# Mutating a nanobody against the 5'-3' exonuclease domain of Treponema pallidum DNA polymerase I

Target exonuclease domain: VMPTQLLDLFSLMGDSSDNVPGVRGIGPKTAAHLLHCFGTLDGIYRHTYSLKEALRTKIVCGKKDAFFSRSLIELRDDVPCVFSLEDS

Starting nanobody, numbered sequentially: QLQLVESGGGLVQAGGSLRLSCTASGRTGRMGWFRQGPGKEREFVALIFPSDDFTYYADSVKGRFTISRDNAKNTLYLQMNSLKSEDTAVYYCAAGAGGSAILSYFQYWGKGTRVTVSS

This is the structural model for those sequences.
């Protein structure tokens, strides 16, 4: 199970190799900073008015992609388990 | 078949410091530390990206723990300072091959190294 902090981080920054879109224009540094400031993905989207215009535009325009990405990551975390790491 | 071997665990008094190491047998993508306390679920501790430019920490350890990597030695480190009894856990090194699905983001895991923090 992916921890909530990692879940929200990847929901923002995406992962192109896994086809997780994230929010266009938001990389690891910006995603980590936003989560530091606002706690969670939900917190960020409750406080978009606090963001500078350019960043706010990216975040607001990417809202559906962020929450879609979170759903994708959560769904993949539910795949039938391969516990080889814990069983060895 | 990437192998990860942790070391550096042990018994330490509260307020003390400990440095964990994890040596990888080959090339890795993103790496991280996780831990599992007695009777608890495994939890995230720290993550480092391949270029060492970005690190990310669980709120419970931020400011006390530092993740780092020595690419020349294929070794991941976790410097743990100001240790508390709640840091007692088995600490696991984890790595992804890069480019993998999110579920297999950390598809390689070490066997863990035990850290016990006494009061």
């Amino acid at each position: 199970v992916m921890p909530t902090q990692l879940l929200d981080l990847f929901s923002l920054m995406g992962d192109s190799s896994d086809n997780v879109p994230g929010v266009r224009g938001i990389g690891p540094k910006t995603a980590a900073h936003l989560l530091h400031c606002f706690g969670t993905l939900d917190g960020i989207y409750r406080h978009t008015y606090s963001l500078k215009e350019a960043l706010r535009t990216k975040i607001v325009c990417g809202k559906k992609d962020a929450f879609f990405s979170r759903s994708l990551i959560e769904l993949r975390d539910d795949v039938p388990c391969v516990f080889s790491l814990e069983d060895s | 078949q990437l192998q990860l071997v942790e070391s550096g665990g042990g018994l330490v008094q509260a307020g003390g410091s400990l440095r964990l190491s994890c040596t990888a047998s080959g090339r890795t993508g993103r790496m991280g530390w996780f831990r599992q306390g007695p009777g608890k679920e495994r939890e995230f501790v720290a993550l480092i990206f391949p270029s060492d430019d970005f690190t990310y920490y669980a709120d419970s350890v931020k400011g006390r723990f530092t993740i780092s990597r020595d690419n020349a030695k294929n070794t991941l480190y976790l410097q743990m300072n100001s240790l508390k009894s709640e840091d007692t856990a088995v600490y696991y090194c984890a790595a992804g091959a890069g480019g993998s699905a999110i579920l297999s983001y950390f598809q390689y895991w070490g066997k863990g190294t035990r850290v016990t923090v006494s009061s």

All structures and binding outcomes here were computed, and none were measured.

## Arg30His/Phe54Glu

Incorporating Arg30His/Phe54Glu was predicted to reduce affinity. Neither this candidate nor the starting nanobody could be placed reliably on the target, so contacts could not explain the difference. The starting sequence remained the baseline.

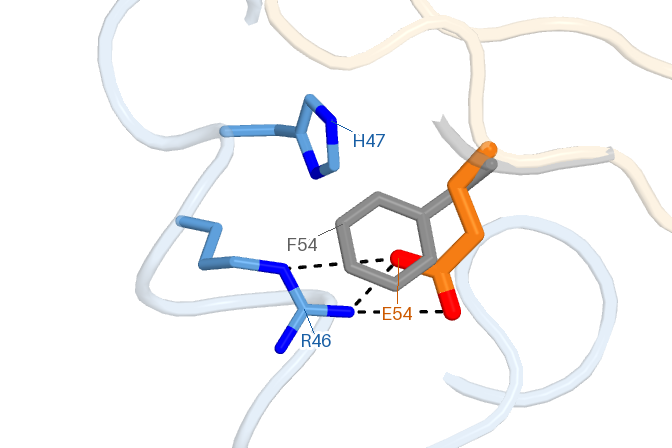
Phe54Glu near target Arg46 and His47, with the old binder laid onto the new pose (old side chain gray, new one orange, target residues blue). In every panel, a dashed line is a polar contact in that particular model; only those that persist from model to model count as bonds in the text.

## Gly96Lys

In the Gly96Lys variant, the modelled interaction was strengthened. A credible pose emerged, in which the lysine, at the start of the binder's CDR3 loop, formed a salt bridge with target Asp18. Its positive charge probably supplied an anchor that glycine could not. This became the baseline.

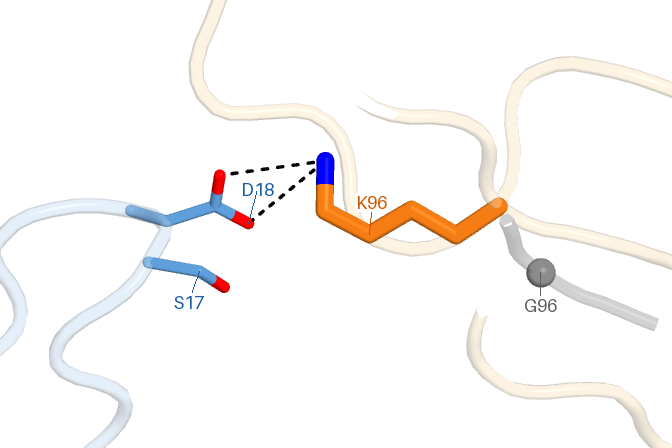
Gly96Lys beside target Ser17 and Asp18.

## Arg30Tyr/Tyr56Leu

For Arg30Tyr/Tyr56Leu, predicted binding was weaker than the baseline's. Binder Arg30, in CDR1, had paired with target Asp15, hydrogen-bonded to Ser17 and rested against Phe10. Binder Tyr56 had hydrogen-bonded to target Gln5 and packed against Leu9 and Ala32. Tyrosine lacks arginine's charge and leucine lacks tyrosine's hydroxyl, so either loss might explain why the pose became uncertain. Both mutations were dropped.

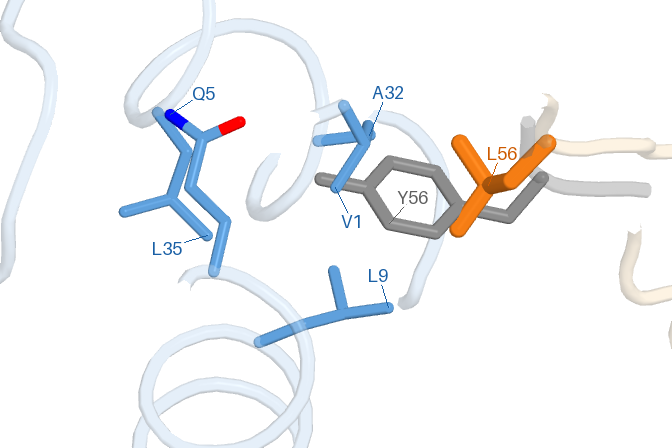
Tyr56Leu among target Gln5, Leu9, Ala32 and Leu35.

## Pro50Val/Tyr105Ile

In silico, Pro50Val/Tyr105Ile raised the expected affinity. In CDR3, Tyr105 had touched target Met2 and Phe10, while isoleucine also reached Leu6 and Ile73, suggesting that a branched aliphatic group fitted this hydrophobic patch better. Binder Ser104 gained a backbone hydrogen bond to target Asp18. Neither residue at binder position 50 made a lasting contact, though an indirect effect was possible. Both mutations were kept.

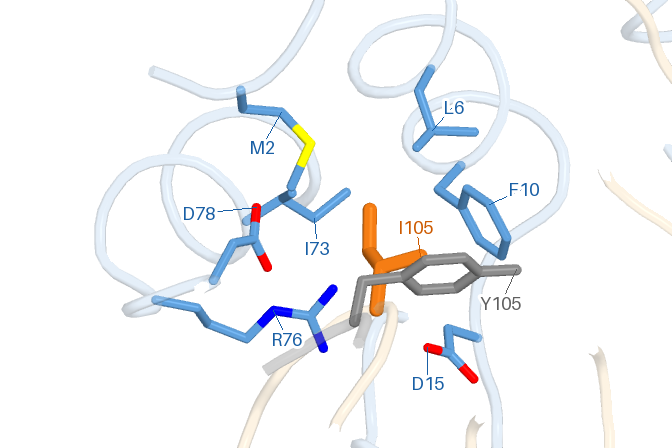
Tyr105Ile among target Met2, Leu6, Phe10 and Ile73.

## Lys96Asn/Ser104Arg

The computed effect of Lys96Asn/Ser104Arg on binding was unfavorable. Neutral asparagine gave up the salt bridge to target Asp18 and only grazed Ser17. Arginine hydrogen-bonded to target Ser84, but the backbone bond to Asp18 disappeared. Losing both links probably outweighed the gains, which included a bridge from binder Arg30 to that same aspartate. The baseline stood.

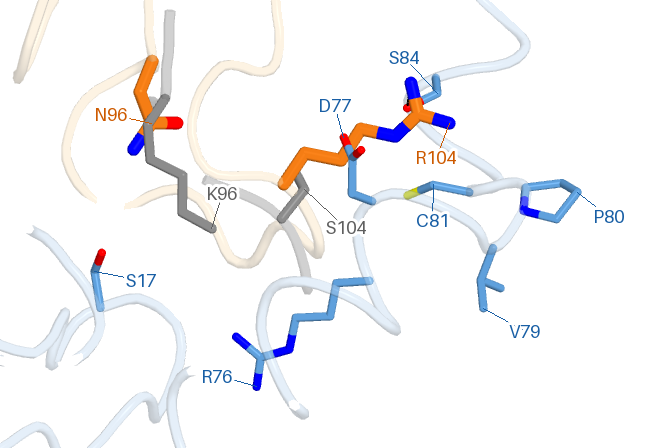
Lys96Asn/Ser104Arg with target Ser17, Arg76, Asp77 and Ser84.

## Phe49Asp

Between Phe49Asp and the baseline, the predicted advantage went to the baseline. The binder's ring had lain against target Phe10, Met13 and Pro28, whereas aspartate held no stable contact. A short, charged side chain seemed poorly suited to this nonpolar surface, and it was discarded.

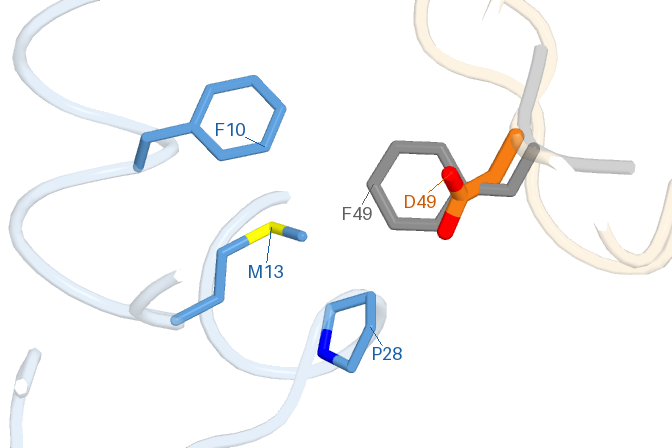
Phe49Asp facing target Phe10, Met13 and Pro28.

## Asp52Asn/Gly98Ala

Introducing Asp52Asn/Gly98Ala lowered predicted affinity. Binder Asp52 had only brushed target Pro28, and neither Gly98 nor the new residues made persistent contacts, leaving no local explanation. The pose shifted, however, and binder Phe54 lost its packing against target Lys29 and Ala32. Neither mutation was retained.

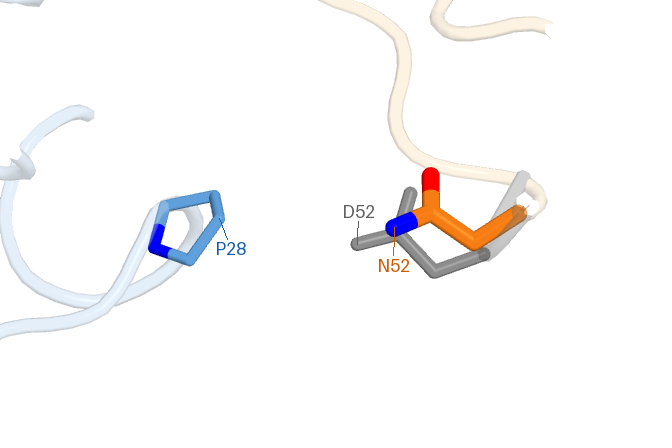
Asp52Asn near target Pro28.

## Ser104Gln/Gln107Ile

With Ser104Gln/Gln107Ile, the modelled interaction was weakened. The new glutamine leaned on target Arg76 and hydrogen-bonded to its backbone, while the isoleucine scarcely reached target Val82. These contacts apparently failed to repay the loss of the backbone bond from binder position 104 to target Asp18. The baseline was unchanged.

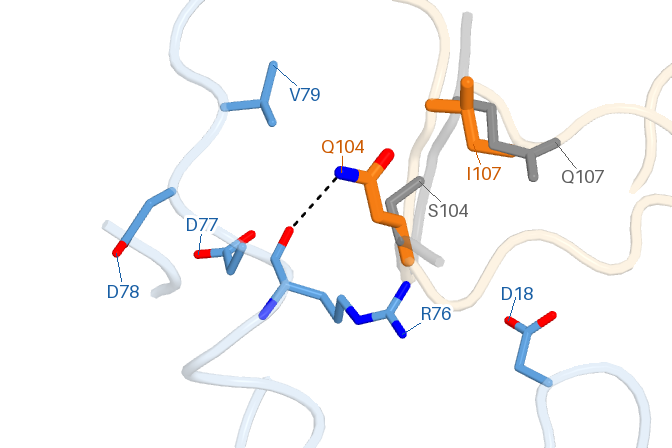
Ser104Gln/Gln107Ile with target Asp18, Arg76 and Asp78.

## Asp52Ile/Ser104Lys

The Asp52Ile/Ser104Lys candidate's predicted binding was probably weaker than the baseline's. Isoleucine skimmed target Pro28, as aspartate had. Lysine lay against target Asp78, but the backbone bond to Asp18 was again missing, and neighboring binder Leu103 and Ile105 lost contact with target Arg76 and Leu6, respectively. The pair was set aside.

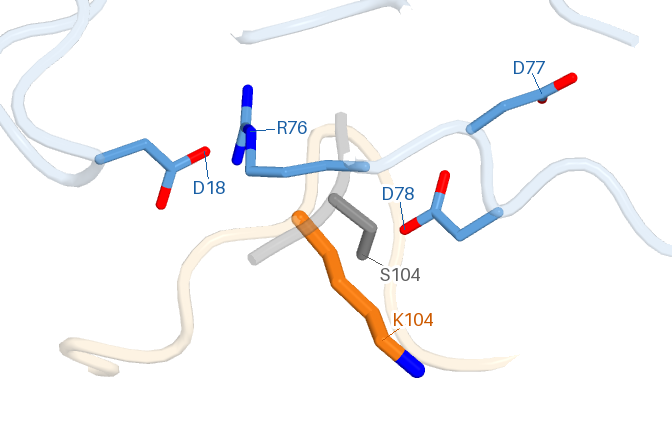
Ser104Lys beside target Asp18, Arg76, Asp77 and Asp78.

## Phe54Asp/Ser104Glu

In silico, Phe54Asp/Ser104Glu sharply lowered the expected affinity, and no dependable pose remained. Binder Phe54, in the CDR2 region, had covered target Leu9, Pro28, Lys29 and Ala32. Aspartate removed that broad nonpolar face, while glutamate may have been repelled by the target aspartates near binder position 104. Either could have been responsible, and neither was kept.

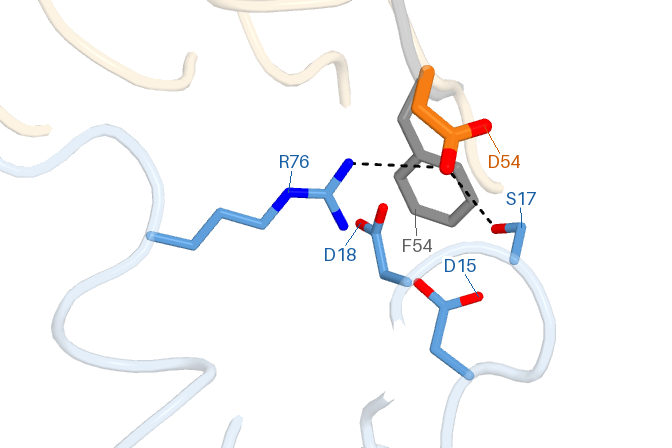
Phe54Asp with target Asp15, Ser17, Asp18 and Arg76, the old binder laid onto the new pose.

## Ser104Gly/Gln107Ala

The predicted effect of Ser104Gly/Gln107Ala was favorable. Glycine preserved the backbone bond to target Asp18, alanine stayed clear of the target much as glutamine had, and binder Phe34 gained contact with target Pro3. Smaller residues may have let CDR3 settle more easily, although their separate contributions were unknown. This candidate became the baseline.

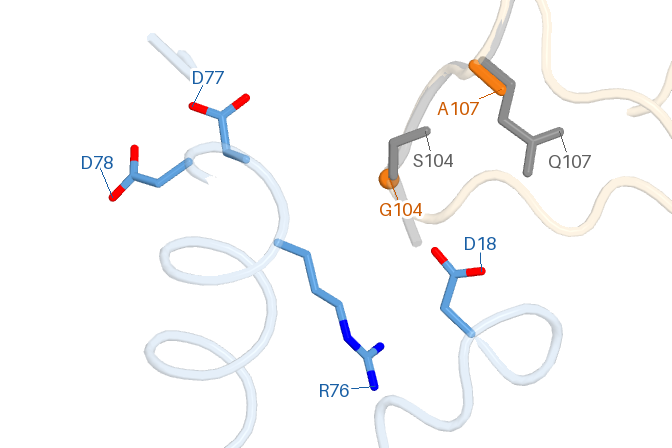
Ser104Gly/Gln107Ala with target Asp18, Arg76, Asp77 and Asp78.

## Arg30Ile/Phe54Leu

Comparing Arg30Ile/Phe54Leu with the baseline gave the baseline a large predicted advantage. The candidate had no trustworthy pose and was dropped. Isoleucine could not reproduce arginine's salt bridge to target Asp15, and leucine may have been too small to replace the ring between target Leu9, Pro28, Lys29 and Ala32.

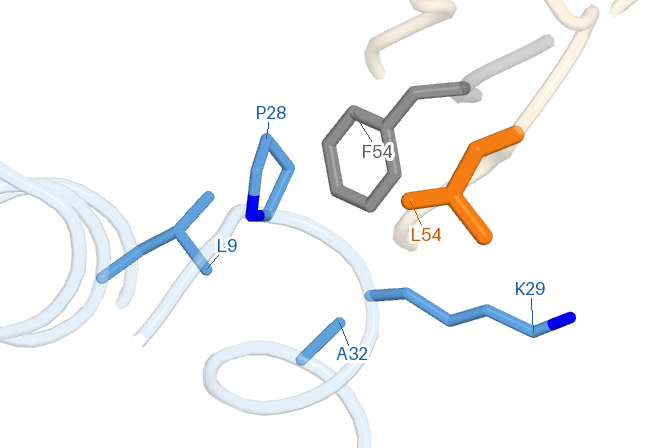
Phe54Leu among target Leu9, Pro28, Lys29 and Ala32.

## Arg30Asn/Phe54Leu

Incorporating Arg30Asn/Phe54Leu was predicted to reduce affinity greatly, and the pose was again unresolved. Polar asparagine, like isoleucine, offered no charge to target Asp15. Because both candidates shared Phe54Leu, the cost of losing the arginine could not be separated from that of losing the ring. The baseline kept both residues.

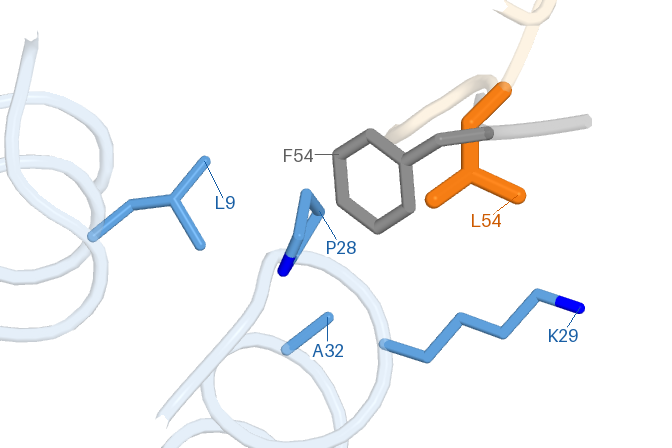
Phe54Leu beside target Leu9, Pro28, Lys29 and Ala32.

## Asp52Asn/Leu103Phe

In the Asp52Asn/Leu103Phe variant, modelled binding was roughly preserved. Binder position 52 made no lasting contact before or after, and phenylalanine met target Asp18 and Arg76 just as leucine had. The extra bulk brought no evident benefit, and the pair was not adopted.

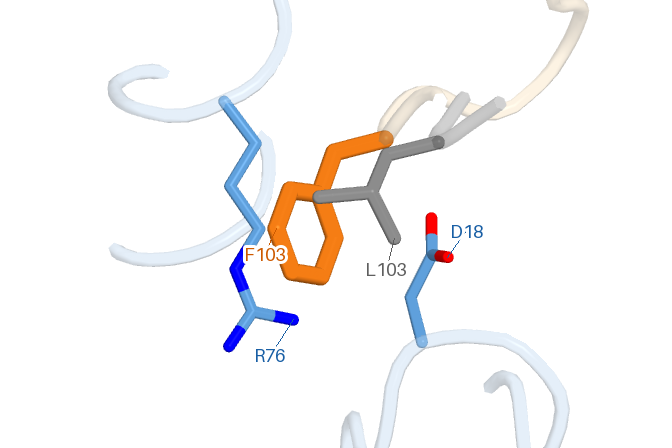
Leu103Phe against target Asp18 and Arg76.

## Phe49Leu/Leu103Pro

For Phe49Leu/Leu103Pro, computed binding was slightly stronger than the baseline's. Unlike the earlier aspartate, leucine maintained nonpolar contact with target Met13 and Pro28. Proline touched target Arg76 but no longer Asp18, and may have stiffened CDR3. Binder Phe34, Phe44 and Tyr56 also gained packing against target Met2, Gln5 and Leu6, respectively. Both mutations were carried forward.

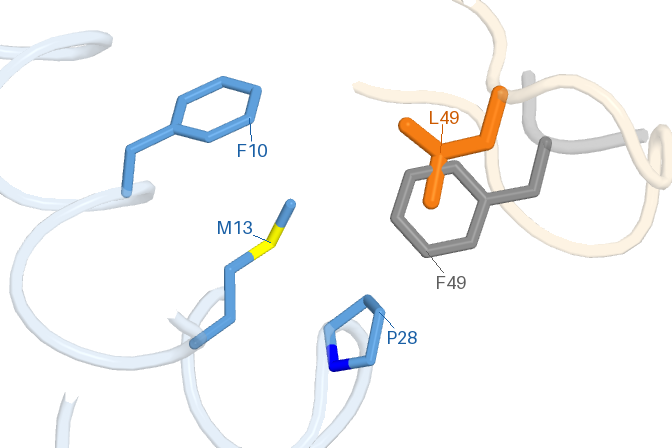
Phe49Leu facing target Phe10, Met13 and Pro28.

## Met31Glu

In silico, Met31Glu left the expected affinity about the same. Neither side chain engaged the target steadily, and packing gained elsewhere appeared to offset packing lost. The baseline retained methionine.

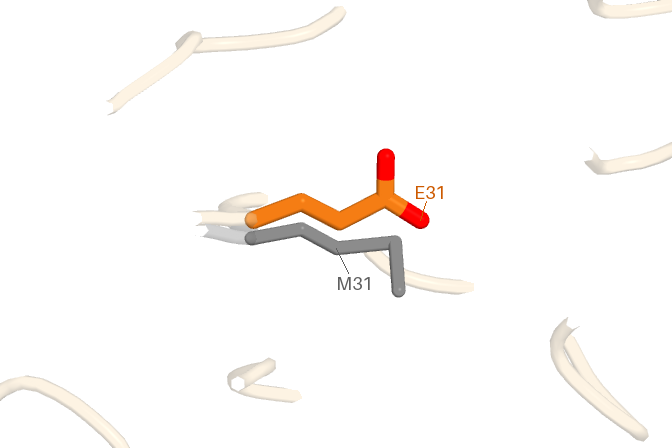
Met31Glu, with no target residue close enough to be drawn.

## Lys96Gly/Gly104Asn

The computed effect of Lys96Gly/Gly104Asn was strongly unfavorable. Asparagine kept the backbone bond to target Asp18, but glycine erased the lysine's salt bridge to it, and binder Phe34 and Phe44 lost some packing. Given the earlier gain from Gly96Lys alone, the missing lysine was the likelier cause, though asparagine may have contributed. Both were rejected.

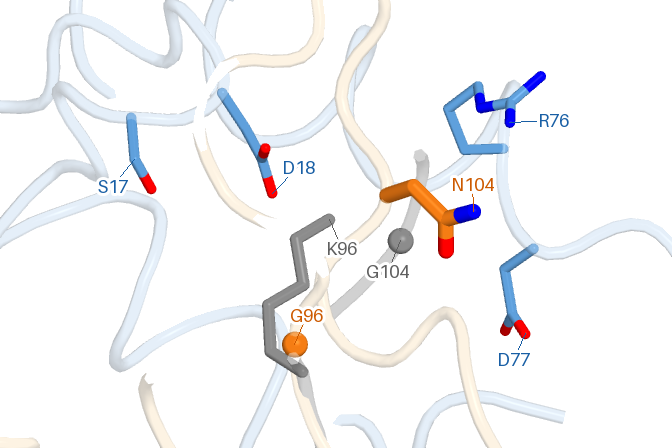
Lys96Gly/Gly104Asn with target Ser17, Asp18, Arg76 and Asp77.

## What this target wants from a binder

The best design carried Phe49Leu/Pro50Val/Gly96Lys/Leu103Pro/Ser104Gly/Tyr105Ile/Gln107Ala. Its predicted binding was far better than the starting nanobody's, with moderate confidence in the modelled interface.

Final nanobody: QLQLVESGGGLVQAGGSLRLSCTASGRTGRMGWFRQGPGKEREFVALILVSDDFTYYADSVKGRFTISRDNAKNTLYLQMNSLKSEDTAVYYCAAKAGGSAIPGIFAYWGKGTRVTVSS

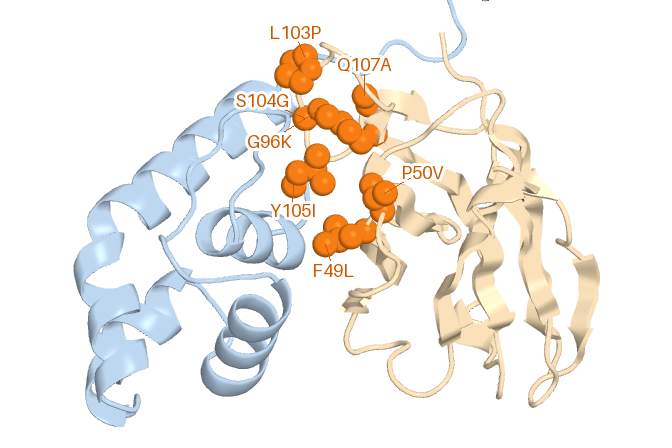
The final complex, with the target pale blue, the binder pale orange and side chains that differ from the start as orange spheres.

The predictions favored positive charges facing the target's acidic loop: binder Lys96 against target Asp18 and, on evidence from paired mutations only, binder Arg30 against target Asp15. Binder position 104 reached target Asp18 through its backbone and did best as a small residue.

They also favored hydrophobic cover for the target's helices, with branched Ile105, nonpolar Leu49 and aromatic Phe54 and Tyr56 on the binder. Its framework residues Phe34, Phe44 and Leu47 gathered around target Leu6, while its Tyr56 and the backbone of Tyr57 hydrogen-bonded to target Gln5.

The models disfavored aspartate at binder position 49, as well as candidates that removed Lys96, put a long side chain at 104, or replaced Arg30 together with Phe54 or Tyr56.